A nanobody against a bacterial short-chain dehydrogenase/reductase

Our target is a bacterial short-chain dehydrogenase/reductase (SDR): MGPFTDDLLQNKVVLITGGATGLGRAMGEKFAQLGAKLAICGRREEVLQQTADELRQLGCEVWHQTCDVRDPAQITALVDAAELHYGGIDVLVNNAAGNFISPTERLSPRAVDAVLNIVLHGTFYTTLEVGKRWIEQGKNGTMLNIVTTYASTGSGYVVPSAAAKAGVLALTRSLAVEWASYGIRQVAIAPGPFPTEGAWSRLSPTPELEQKMIDRTPPATRWRRGGIGQPGRLSHLGLCRLY

Our starting nanobody, numbered sequentially along its chain: EVQLLESGGGLVQAGDSLRLSCAASGRTDSLNFMGWFRQAPGKEREFVAAINLSADKTYYADSVKGRFTISRDNAKNTVYLQMNSLKPEDTAIYYCAARSRNNTNNVRTPNAYAYWGQGTQVTVSS

Predicted starting complex, target first:
Amino acid sequence: MGPFTDDLLQNKVVLITGGATGLGRAMGEKFAQLGAKLAICGRREEVLQQTADELRQLGCEVWHQTCDVRDPAQITALVDAAELHYGGIDVLVNNAAGNFISPTERLSPRAVDAVLNIVLHGTFYTTLEVGKRWIEQGKNGTMLNIVTTYASTGSGYVVPSAAAKAGVLALTRSLAVEWASYGIRQVAIAPGPFPTEGAWSRLSPTPELEQKMIDRTPPATRWRRGGIGQPGRLSHLGLCRLY
Amino acid sequence: EVQLLESGGGLVQAGDSLRLSCAASGRTDSLNFMGWFRQAPGKEREFVAAINLSADKTYYADSVKGRFTISRDNAKNTVYLQMNSLKPEDTAIYYCAARSRNNTNNVRTPNAYAYWGQGTQVTVSS
């Protein structure tokens, strides 16, 4: 287990939405340390290029392309290009995120839509594109869906993000059941420092494992959006074993 | 481990039908796909058909769609390839193949398959 996990993702292709900054970049670095080939996307070409260059200097194999996950056509183009470059995708990390910090009564419908469209719909669209391809290819794969600890416990001032992430959790649980016969695994990951195996945790489709995730998650006030962006906190994230 | 035994090959006329069988034995619970590849003389082994053993979803090469049907008999750990409207171009050695559950490669590539039968010859005369 310990020494035998150093190359857990050897030659596996990992596509990370929102992979150029923050948690997405930190996950990419860790996956590459485990042998992965990285495909990262985001909306800003210059940020992607800078991150890709820095990752290559660290010895990571990385490819990048711009993609707005709110646009299904851009997702199709992204996945086409990634498959052309690497031959396939083995792991999808749905990490693209957005937030609007506000008292809920001051939110406009547009602010709510902006968060839902990136976080919830974006996860749906990437999941549909990649999942349909895996099923048609007869290919196994894993989807890692980034949620928040307060998707089930609640948190003030980030209500659209909390709602979107609760929807992502529901999607994860439902597709874990529906797509199991195709060999497509669904894992929800709540970032944050945990006492064991770092901050990473894995959700199963069963109610018992969902409750274990809730029971082990610290209160949402320990995981603010600004706190997640700190490199030192992200360096404490461990990886759960991937199926 | 897993052993695969093909049967049902032979010499037929163009337009005829033929059914191939592949019986799997050993640790068959480790498998998630079974399928068929074929190899004509001087050519690379090419995908013909496969079936997902958990979902019953089937996969076909474009050259055989509508003419070939893959199916299985769970009680006998056996997959079948029903080949209708055979053409001389279908002449090849047909190999049964099985993919273990831990393989993530595309089902249409030979590298996805850990277990192979010895092959059965199908010859289609004009």

Every structure and change in binding here comes from prediction, not measurement.

1. We begin in the binder's CDR3 with Thr104Phe and Arg108Gly, whose predicted effect on binding is a reduction. In the parent sequence, Thr104 hydrogen-bonds to target Lys12, while Arg108 forms a salt bridge with target Glu136. Neither replacement side chain can do that polar work, which may be why the mutant cannot be placed reliably.

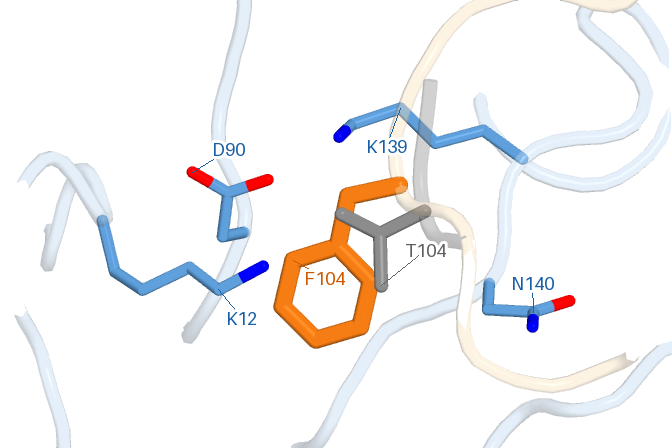
Thr104Phe on the parent's pose near target Lys12, Asp90, Lys139 and Asn140, with old side chains gray, new ones orange and target residues blue. Dashes in these pictures mark polar contacts in a single prediction; the description keeps to bonds found in a majority of the models.

2. Tyr59Ile in CDR2 with Asn103Leu in CDR3: a worse binder, by prediction. The binder's Tyr59 hydrogen-bonds to the backbone of target Ile135 and rests against Glu136 and Gly138. Asn103 bonds to target Asn140 through its own backbone, which leucine also has. The mutant's pose is uncertain, but I suspect the missing tyrosine.

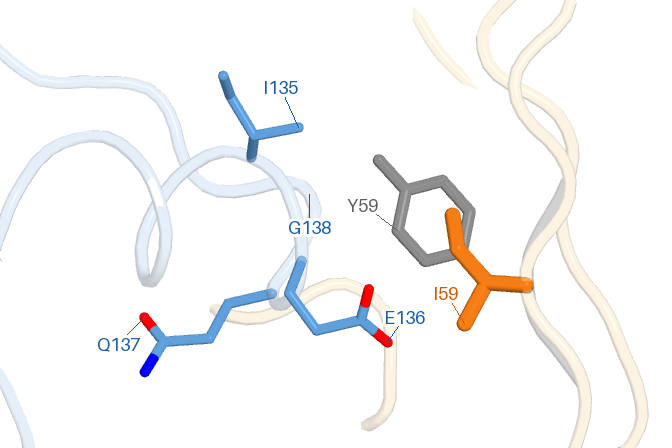
Tyr59Ile on the parent's pose, beside target Ile135 through Gly138.

3. With Asn52Tyr and Ser54Leu in CDR2, the binder likely ranks below the parent sequence. Both original residues meet target Ser181, Asn52 by a hydrogen bond to its backbone. No dependable pose emerges, and perhaps these more hydrophobic side chains suit that polar backbone poorly.

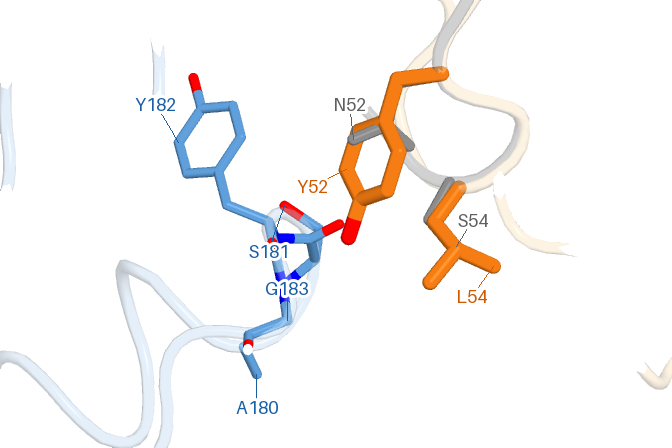
Asn52Tyr and Ser54Leu on the parent's pose, near target Ala180 through Gly183.

4. At the same positions, the computed effect of Asn52Leu and Ser54Ile is a reduction in binding. The placement is again unresolved. Neither side chain can hydrogen-bond near target Ser181, although we cannot tell which edit costs more.

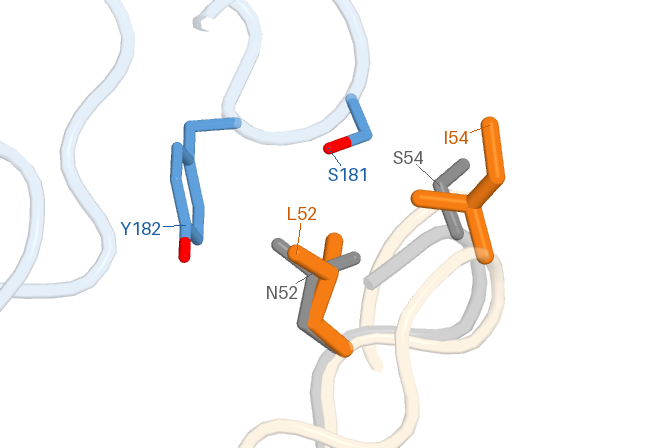
Asn52Leu and Ser54Ile on the parent's pose, near target Ser181 and Tyr182.

5. Val107Ala, in CDR3: a better binder in the model. Alanine keeps the backbone-to-backbone hydrogen bond with target Gln137 and still touches Gly138. It gives up valine's packing against Gln137, and the binder's Arg108 loses its bond to the backbone of target Glu136. These contacts don't explain the gain. This mutant becomes the parent sequence.

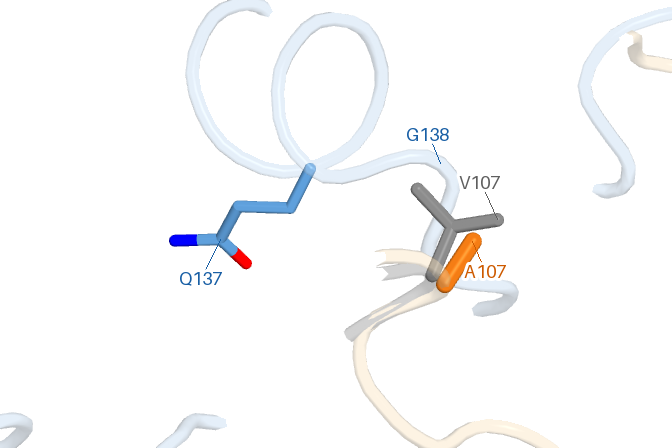
Val107Ala beside target Gln137 and Gly138, with the old binder laid onto the new pose.

6. With Phe33Asn in CDR1 and Asn105Leu in CDR3, the binder is predicted to rank far below the parent sequence. Phe33 lies against target Gly138, whereas Asn105 only grazes Gly138 and Lys139. Glycine leaves a flat patch that a small polar residue may cover poorly, but we have no trustworthy pose to check.

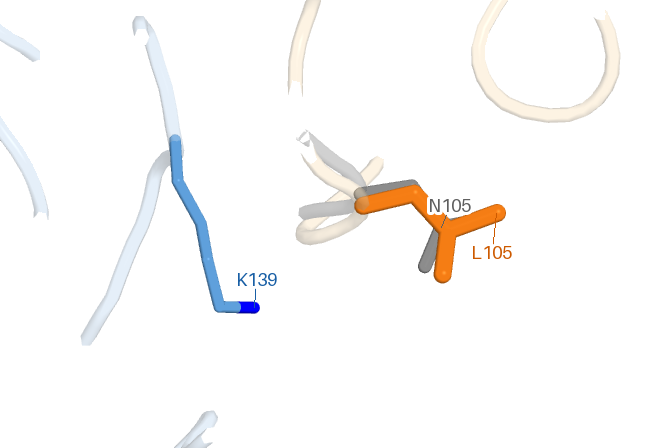
Asn105Leu near target Lys139.

7. The modelled effect of Phe33Leu and Asn105Asp on binding is roughly neutral. Leu33 has no lasting contact with the target, and Asp105 remains peripheral. The pose shifts, and the binder's Arg108 regains its bond to the backbone of target Glu136. So the ring's contact seems dispensable in this combination. We keep the parent sequence.

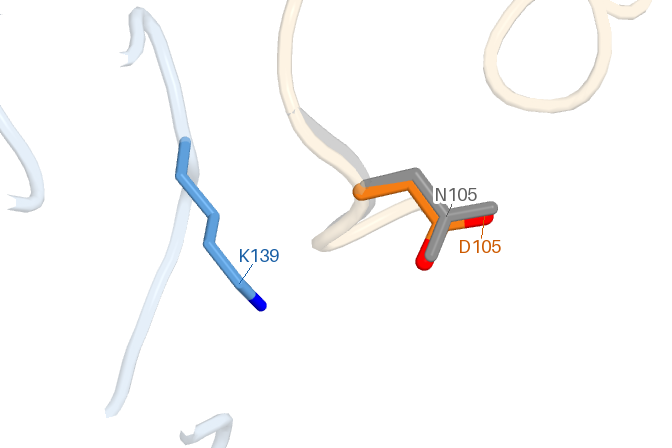
Asn105Asp near target Lys139.

8. Ser54Trp with Tyr59Trp, both in CDR2: a much worse binder, by computation. One edit puts a large ring beside target Ser181, and the other removes the hydroxyl available to the backbone of target Ile135. Crowding or lost bonding could be responsible, but the model cannot settle on a pose.

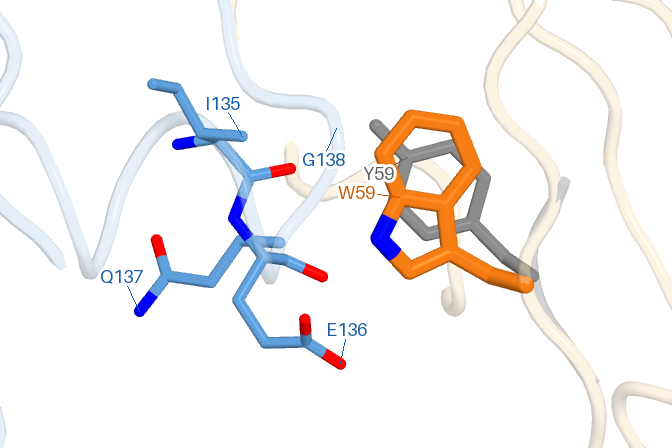
Tyr59Trp on the parent's pose, beside target Ile135 through Gly138.

9. With Asn52Arg in CDR2 and Pro110Leu in CDR3, the binder likely ranks above the parent sequence. By now Asn52 only brushes target Ser181 and Tyr182. Arginine hydrogen-bonds to target Asn140 and the backbones of Gly138 and Tyr182, and packs against Tyr182. The binder's Ser54 also gains a bond to target Ser181's backbone. Position 110 makes no persistent contact either way, so arginine's reach and hydrogen-bond donors are the plausible, though unisolated, cause. Both edits go forward.

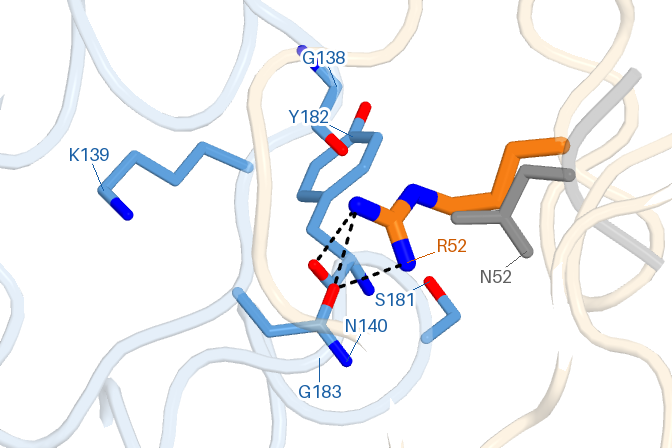
Asn52Arg among target Gly138 through Asn140 and Ser181 through Gly183.

10. The predicted effect of Ala55Leu in CDR2 and Arg99Leu in CDR3 is a large reduction in binding. Ala55 sits against target Ser181 and Tyr182, while Arg99 hydrogen-bonds to target Asn140 and the backbone of Gly138. Leucine cannot replace those bonds, which may explain why no reliable pose is found.

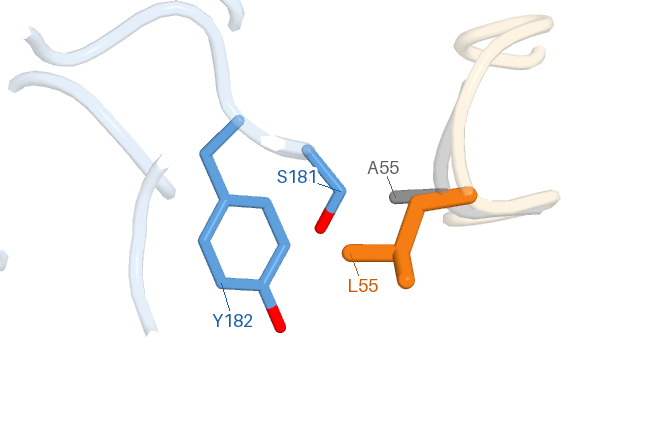
Ala55Leu on the parent's pose, near target Ser181 and Tyr182.

11. Asn32Asp in CDR1 with Ala55Ile in CDR2: a better binder, we predict. Asp32 turns a glancing contact with target Asn140 into a hydrogen bond, and Ile55 packs against target Tyr182, though no longer Ser181. The binder's Arg101 and Asn103 gain backbone bonds to Asn140 as Thr104 loses one; Arg108 bonds to target Glu136's backbone again, and Ser54 stops packing against Ser181. Since position 55 accepts a larger hydrophobic residue, the previous mutant more probably suffered from losing Arg99. We carry both edits forward.

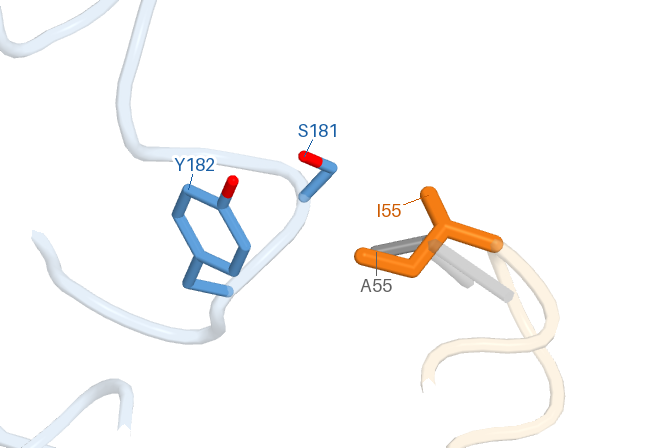
Ala55Ile beside target Ser181 and Tyr182.

12. With Lys57Trp in CDR2 and Asn105Tyr in CDR3, the binder is expected to rank below the parent sequence. Lys57 lies along target Ile135, but tryptophan loses that contact and only skims Tyr182. It also removes a positive charge near target Glu136. Tyr105 stays peripheral, so position 57 is the likelier cause.

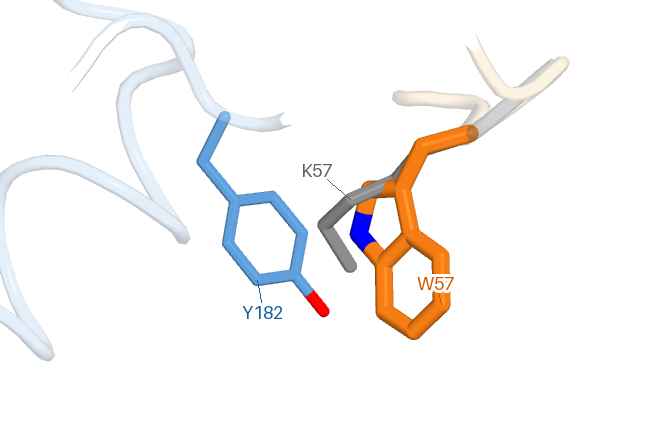
Lys57Trp near target Tyr182, with the old binder laid onto the new pose.

13. The computed effect of Tyr59Glu in CDR2 and Asn106Tyr in CDR3 is a sharp reduction in binding, with no convincing pose. Glutamate removes the ring and brings negative charge toward target Glu136, so repulsion may contribute. Tyrosine adds bulk where Asn106 meets target Gln137, and we cannot separate the two effects.

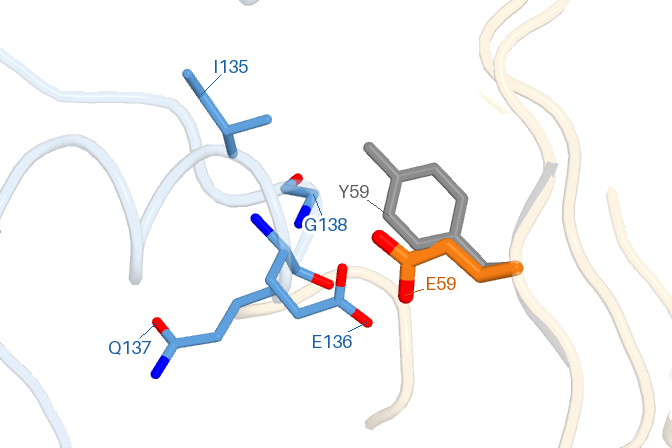
Tyr59Glu on the parent's pose, beside target Ile135 through Gly138.

14. Asn103Glu with Ala107Val, both in CDR3: essentially no change in predicted binding. Glu103 keeps the backbone bond to target Asn140. Val107 keeps its own to target Gln137 and restores the packing there. Bonds made through the backbone seem to tolerate these swaps, and alanine's earlier advantage may depend on context. The parent sequence stays.

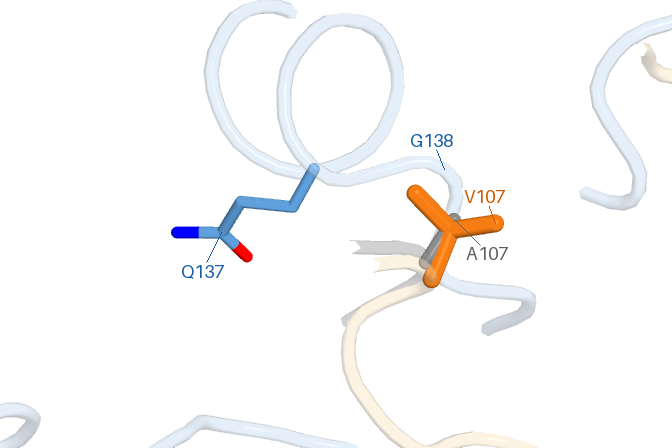
Ala107Val beside target Gln137 and Gly138.

15. With Ser54Asn in CDR2 and Asn111Glu in CDR3, the binder likely ranks above the parent sequence. Asn54 hydrogen-bonds to the backbone of target Ser181, just as serine does, and position 111 has no stable target contact before or after. The contacts leave this gain unexplained. We keep both edits.

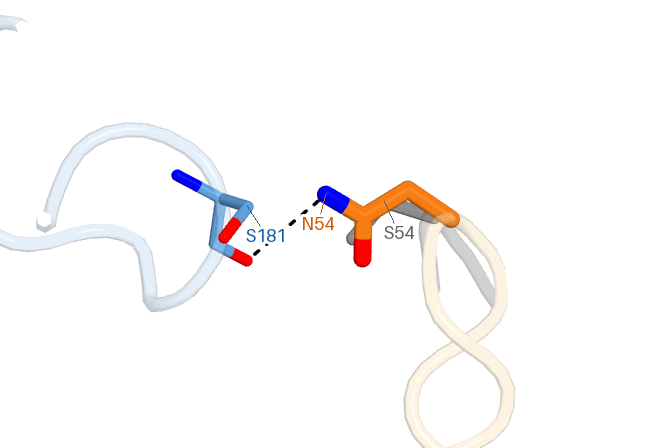
Ser54Asn beside target Ser181.

That mutant is our best design, predicted to bind far better than the start, with a confidently modelled interface. It carries Asn32Asp, Asn52Arg, Ser54Asn, Ala55Ile, Val107Ala, Pro110Leu and Asn111Glu: EVQLLESGGGLVQAGDSLRLSCAASGRTDSLDFMGWFRQAPGKEREFVAAIRLNIDKTYYADSVKGRFTISRDNAKNTVYLQMNSLKPEDTAIYYCAARSRNNTNNARTLEAYAYWGQGTQVTVSS

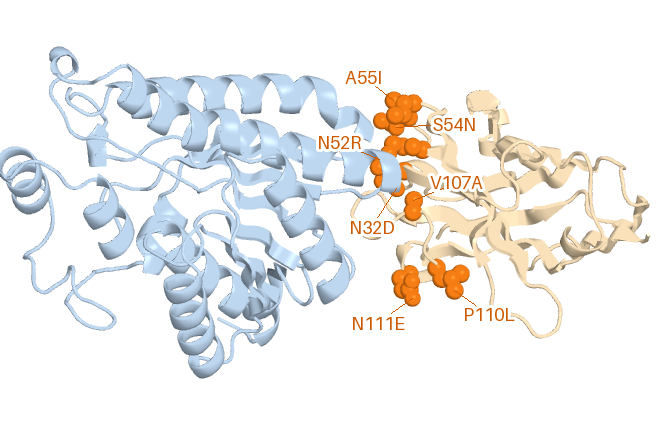
The final complex, target pale blue and binder pale orange, with side chains that differ from the start as orange spheres.

So what does this target want? The predictions favor hydrogen bonds to its helix end and loop from Ile135 to Asn140, and to the backbone at Ser181 and Tyr182. On the binder, that means long donors, Arg52 and Arg99, reaching target Gly138 and Asn140, with Asp32 and the CDR3 backbone also engaging Asn140. They favor keeping the binder's Tyr59 at target Ile135, Lys57 and Arg108 near target Glu136, and Thr104 bonded to target Lys12 and Asp90. Binder position 54 suits a small polar side chain, 55 accepts isoleucine against target Tyr182, and 107 takes a small one, alanine or valine.

The predictions disfavor replacing Tyr59, putting bulky hydrophobic residues at binder position 54, and trading the polar contact residues for hydrophobic ones. Those edits all come in pairs, so each warning remains an inference.